Designing a minibinder for ribosomal protein mL53

The target is large ribosomal subunit protein mL53 from Smittium megazygosporum.

Target sequence: MLDQVRKVTARFNSFSRTSISTRVLLNLLMTKTNLNSNPACVFDIKQYSELDQKPQLQITFKDNHVMSIKPEKYPPQDLYQSIFKYTKRLKHLEDIGR

Starting binder sequence: SILRKRLLLIAQLLGGPEEEEPEEIAEELVRMVENGASKEEIKRKAHAAQERAGREQGFSPEDPEDREPFAQLDTELDNFFREEEEDANQ

This is the structural model for those sequences.
């Protein structure tokens, strides 16, 4: 999955309820299997000091497209699926030489 | 560097009090793993750091309404050690 992702950027407060989807998503992405598929993928994760700051999530793909999401608005499964669908499209294009 | 990335994620889940940078905590956890520290020693260190950060923001592991971030860290530590054990058996 991460083989089509260059960078994951996340900003959140880990104690805030609004960060739940972001925290769960990062756990789904940063398994040993996923990290091994692209060791060059950069994870730029930083904490907010204030509980009421809205989290930020950006995925930079291999084609340099940036998916910017308001992660507090979605369950983590929807975030994962959106990223996965885009990576499948990129993988398909790579497979046919596009 | 996979070990470092995974422990950096764990360090980010601890909450970041401004006095302790997550990167420094992650490096310490990496050193503990490389030096053969036990699962229990590493878990105690991580939980102690998270409790400090949580109490500074008014979160307590004893309060059921505050429990979710503490429970998530414990789950992630168990997952981390489960994956490490699986690699050691291969």
């Amino acid at each position: 999955m991460l083989d089509q992702v260059r960078k994951v950027t996340a900003r959140f407060n880990s104690f805030s309820r609004t960060s739940i989807s972001t925290r769960v998503l990062l756990n789904l992405l940063m398994t040993k299997t996923n990290l091994n598929s692209n060791p060059a993928c950069v994870f730029d994760i930083k904490q907010y000091s204030e509980l009421d700051q809205k989290p930020q999530l950006q995925i930079t793909f291999k084609d340099n497209h940036v998916m910017s999401i308001k992660p507090e608005k979605y369950p983590p499964q929807d975030l994962y699926q959106s990223i996965f669908k885009y990576t499948k499209r990129l993988k398909h294009l790579e497979d046919i030489g596009r | 560097s996979i070990l470092r990335k995974r422990l950096l994620l764990i360090a980010q889940l601890l909450g970041g009090p401004e006095e302790e940078e997550p990167e420094e905590i992650a490096e310490e956890l990496v050193r503990m793993v490389e030096n053969g520290a036990s699962k229990e020693e590493i878990k105690r260190k991580a939980h102690a750091a998270q409790e400090r950060a949580g109490r500074e923001q008014g979160f307590s592991p004893e309060d059921p309404e505050d429990r979710e971030p503490f429970a998530q860290l414990d789950t992630e530590l168990d997952n981390f050690f489960r994956e490490e054990e699986e690699d050691a058996n291969q």

Every structure and binding effect described here is a computed prediction, and nothing has been measured.

We begin with K5Y and P69Y in the binder, a pair expected to hurt binding badly. Originally, K5 lies against target L35 and hydrogen-bonds to the backbone of P39 and C41, while binder P69 rests on target F15. With the tyrosines, the binder cannot be placed reliably, so we cannot tell which is responsible.

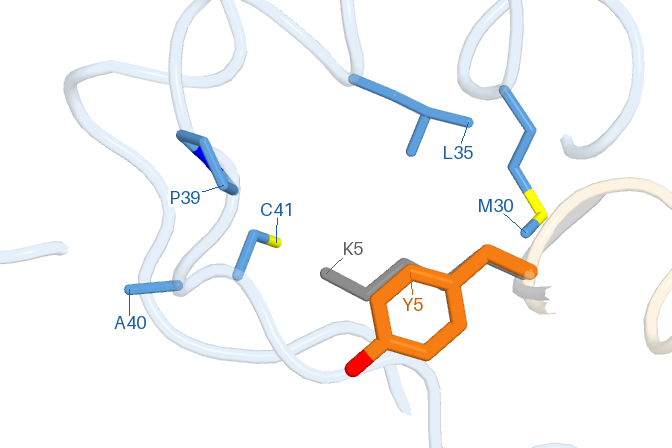
K5Y near target L35, P39 and C41, with the old side chain gray, the new one orange and target residues blue. Here and below, any dashes link polar atoms that lie close in one sampled model; the discussion ignores those that don't recur across predictions.

Design 2 makes the substitution E23K and is expected to leave binding about the same. Binder E23 only grazes target K46, and the lysine finds no lasting partner. Binder E19 now meets K46, which may cushion the charge reversal.

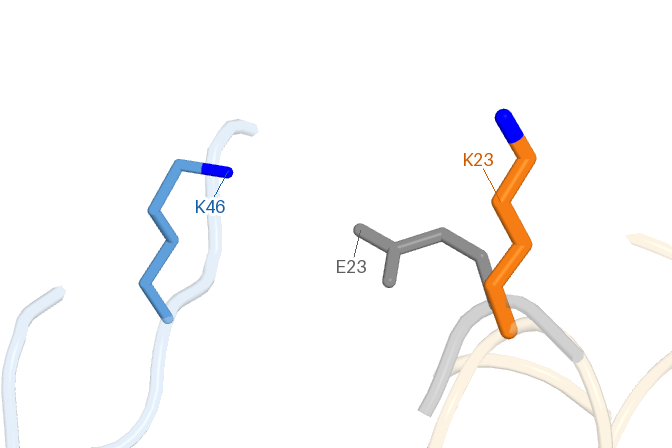
E23K beside target K46.

Design 3 combines F59L and E76Y, again with little change expected. Leucine covers target F15 and L51, as phenylalanine did. The tyrosine stays against target N27, but hydrogen-bonds to the backbone of R23 and V24 instead of to N27. The starting binder remains the running best.

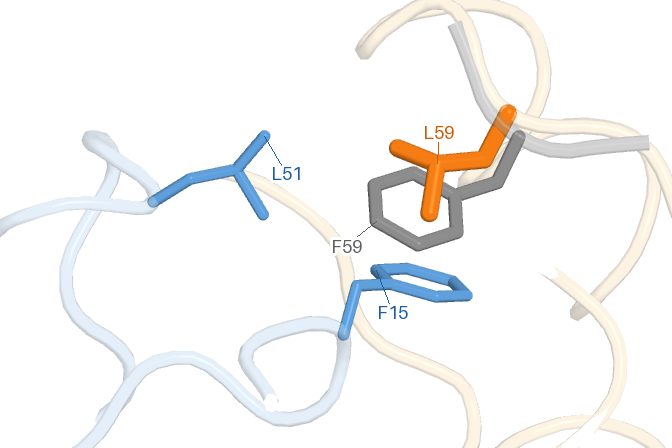
F59L with target F15 and L51.

Design 4, with L9F and Q12N, is expected to help. The phenylalanine offers a larger nonpolar surface to the same target residues, L26, N27 and M30. The shorter asparagine keeps glutamine's hydrogen bonds to target Q47 and the I45 backbone, and also nestles against Q47. Either could improve the fit, and both carry forward into the running best.

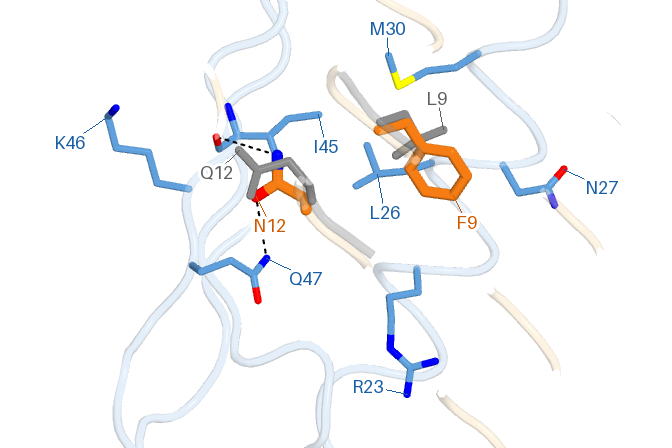
L9F and Q12N with target L26, N27, M30, I45 and Q47.

Next come G16L and P17L, which are expected to help. Neither original loop residue holds on to the target. Now L16 reaches target Q47 and S49, while L17 has no lasting contact in this model. The added surface or a reshaped loop may explain the gain, and we keep both leucines.

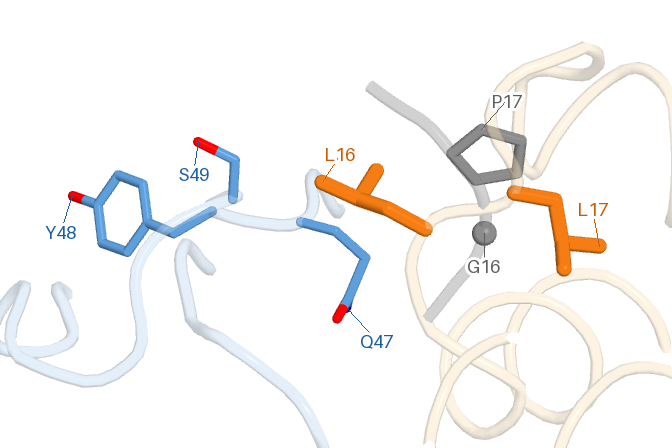
G16L and P17L near target Q47, Y48 and S49.

Design 6 brings L14M, E24R, E27D and E76Q, together expected to help. Binder position 14 still just brushes target S14 and F15, positions 24 and 27 still lack partners, and Q76 preserves glutamate's hydrogen bond to target N27. Binder L13 gains a backbone hydrogen bond to target S14, but the contacts explain little. All four join the running best.

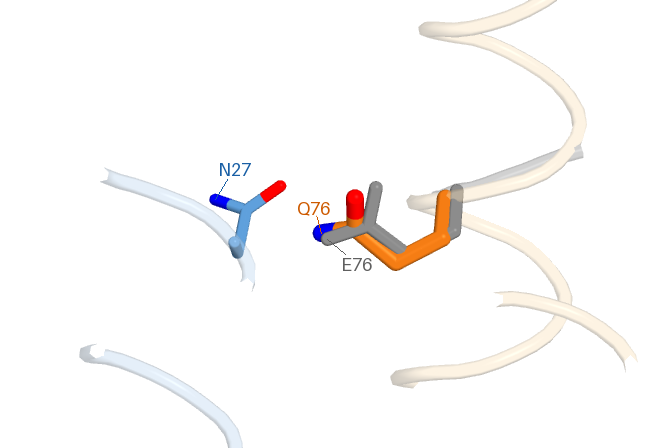
E76Q beside target N27.

In design 7, F70I is expected to hurt severely. Binder F70 lies against target F15, and isoleucine loses that contact. A salt bridge that the running best makes between binder E23 and target K46 also disappears. Presumably the shorter, branched side chain cannot replace a broad aromatic ring here.

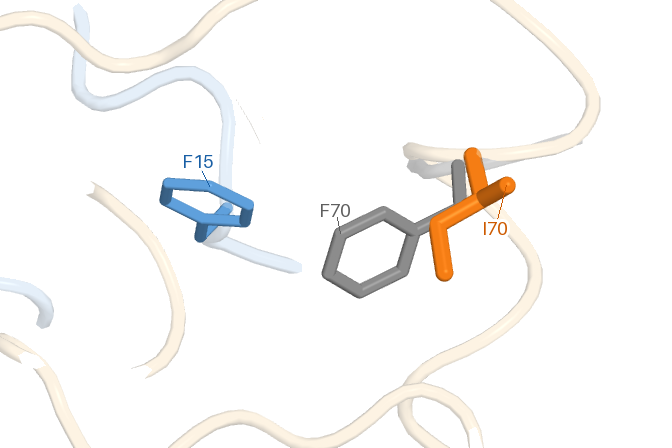
F70I next to target F15.

Design 8 tries E65K, which is expected to make little difference. The backbone hydrogen bond from binder position 65 to target R17 goes, while binder E68 settles against target I20. That bond seems dispensable or compensated, and the running best stands.

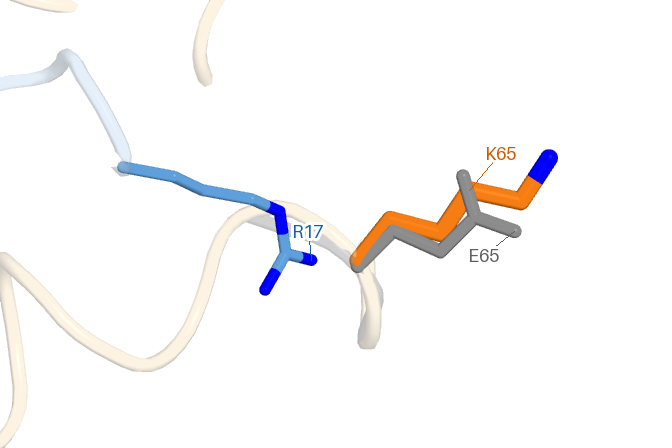
E65K near target R17.

With Q72M, design 9 is expected to help. Glutamine hydrogen-bonds to target R23, whereas methionine lies along R23 and extends to V24. Binder Q76 also loses its hold on target N27. A flexible nonpolar chain apparently suits this helical surface well enough to outweigh the lost hydrogen bonds. This becomes the running best.

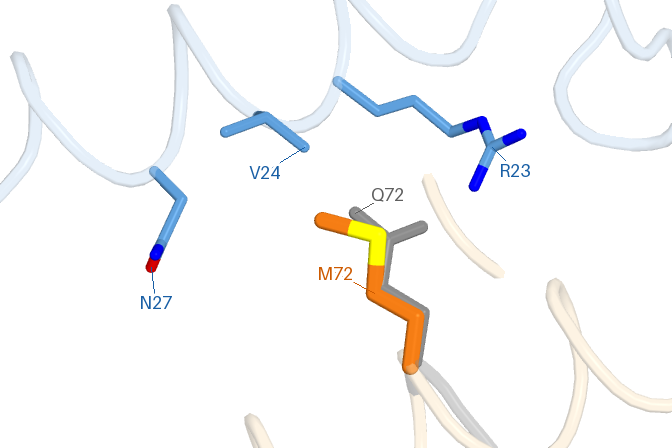
Q72M with target R23, V24 and N27.

Design 10 pairs F9T with Q76L, and binding is expected to stay about level. Of phenylalanine's partners, target L26, N27 and M30, the small threonine retains only M30. But L76 now covers N27 and M30, where glutamine was hardly engaged. One substitution may repay the other's loss, and neither is kept.

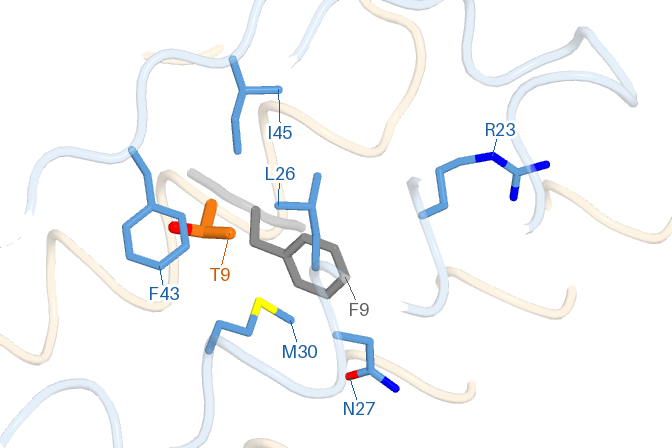
F9T with target L26, N27 and M30.

The substitution in design 11, E68K, is expected to hurt. Binder E68 forms a salt bridge with target R23, and lysine makes no lasting contact. The likely cost is replacing an attraction with a positive charge near arginine.

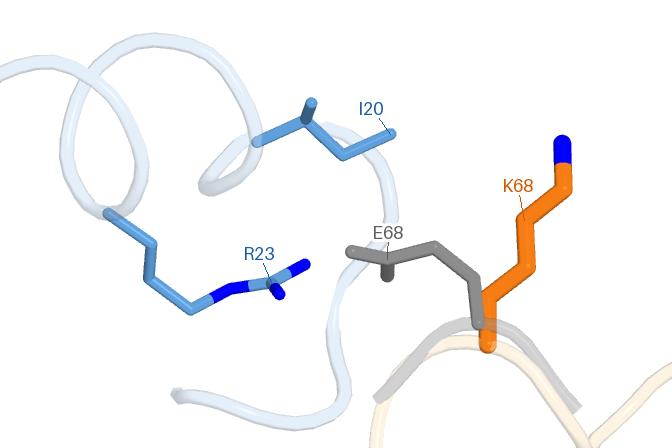
E68K near target I20 and R23.

Design 12 introduces F9L and G54F, which are expected to hurt. The leucine keeps target M30 but trades L26 and N27 for L35 and F43. The new F54 presses against target F15, which glycine only skimmed, and binder M72 loses target V24. Added bulk may disturb the binder's seating, though we cannot separate the two substitutions.

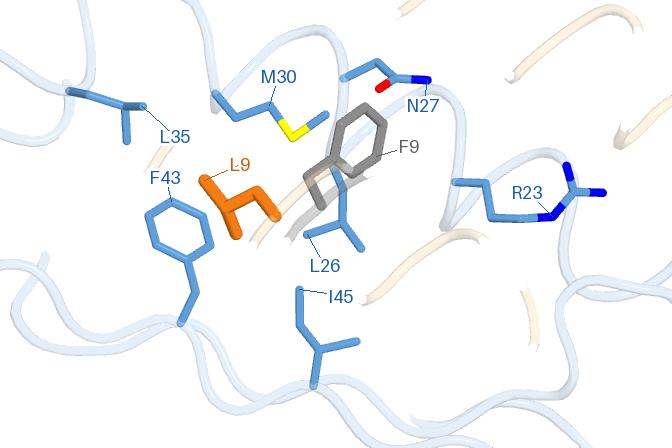
F9L among target L26, N27, M30, L35 and F43.

For design 13, K5Q and L13A are expected to hurt greatly. Glutamine still touches target L35 but loses lysine's hydrogen bonds to the P39 and C41 backbone. Alanine gives up leucine's contact with target R23, though its backbone bonds to target S14. Lysine's reach and charge may suit those backbone carbonyls, but the lost leucine could matter too.

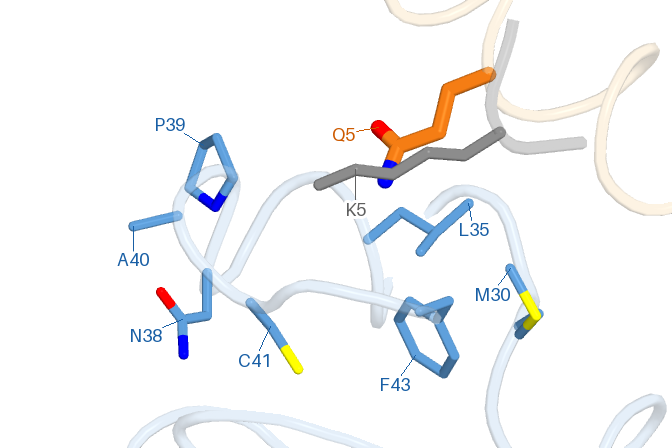
K5Q with target L35, P39 and C41.

Design 14, M72I, is expected to hurt. Methionine spans target R23 and V24, while isoleucine scarcely reaches R23. Being nonpolar is apparently not enough, and this position seems to need length as well.

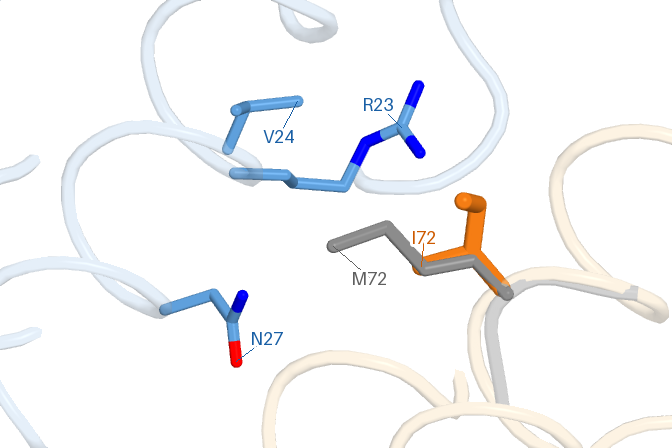
M72I beside target R23 and V24.

With E83D in design 15, no real change is expected. Both acids make only glancing contact with target K32, so shortening the side chain probably gives up little. The running best stays.

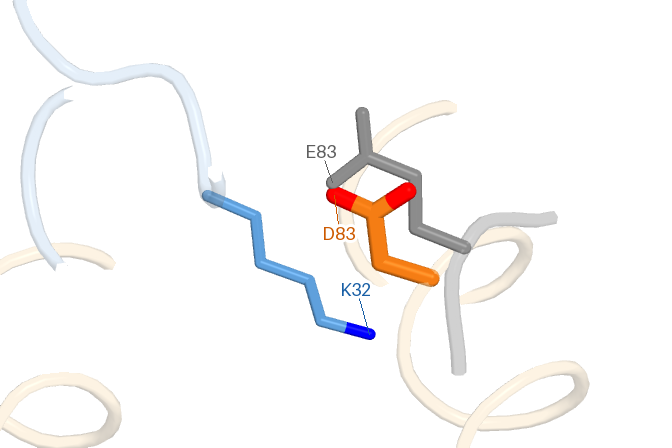
E83D near target K32.

Design 16 carries N12I and F59Y and is expected to hurt. Isoleucine keeps target I45, adds F12 and makes a backbone hydrogen bond to S14, but loses asparagine's hydrogen bonds to Q47. Tyrosine retains target F15 and L51 and adds a hydrogen bond to the F15 backbone. Losing the amide is a plausible cause, although the pairing leaves that open.

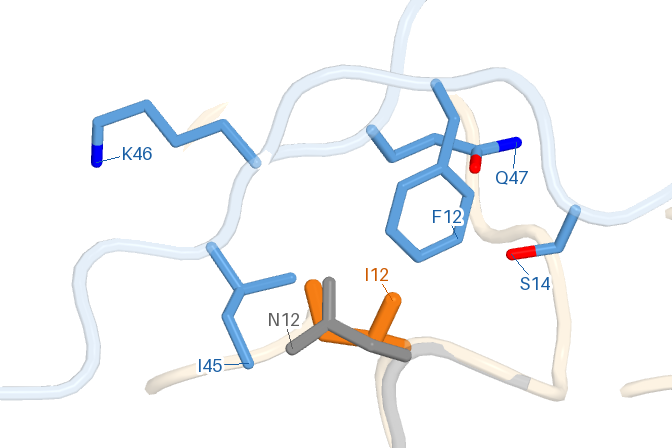
N12I with target F12, S14, I45 and Q47.

The best overall is design 9, which carries L9F, Q12N, L14M, G16L, P17L, E24R, E27D, Q72M and E76Q. It is predicted to bind far better than the starting binder, with a confidently modelled interface. In its final model, the loop leucine touching target S49 is L17 rather than L16.

Final binder sequence: SILRKRLLFIANLMGLLEEEEPERIADELVRMVENGASKEEIKRKAHAAQERAGREQGFSPEDPEDREPFAMLDTQLDNFFREEEEDANQ

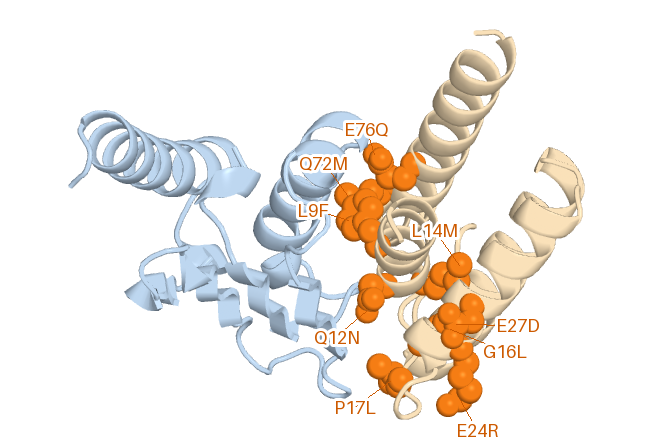
The final complex, with the target pale blue, the binder pale orange and side chains that differ from the start as orange spheres.

So what does this target want? The predictions favor nonpolar cover for target F15, with phenylalanine at binder position 70, supported by P69 and F59. Along the target's helix, they favor a long, flexible nonpolar side chain at binder position 72 against R23 and V24, and an acid at 68 facing R23. Isoleucine at 70 or 72 and lysine at 68 are the clearest things to avoid, since each was tried alone.

Paired substitutions give more tentative guidance. They favor keeping binder K5 for the target backbone at P39 and C41, L13 against target R23, an amide at 12 for target I45 and Q47, and leucines in the loop at 16 and 17. Target L26, N27 and M30 seem to want nonpolar cover, supplied by binder F9 or partly by a leucine at 76. Binder E84 and D87 form salt bridges with target K32 but were never varied, while positions 23, 65 and 83 tolerate the substitutions tried.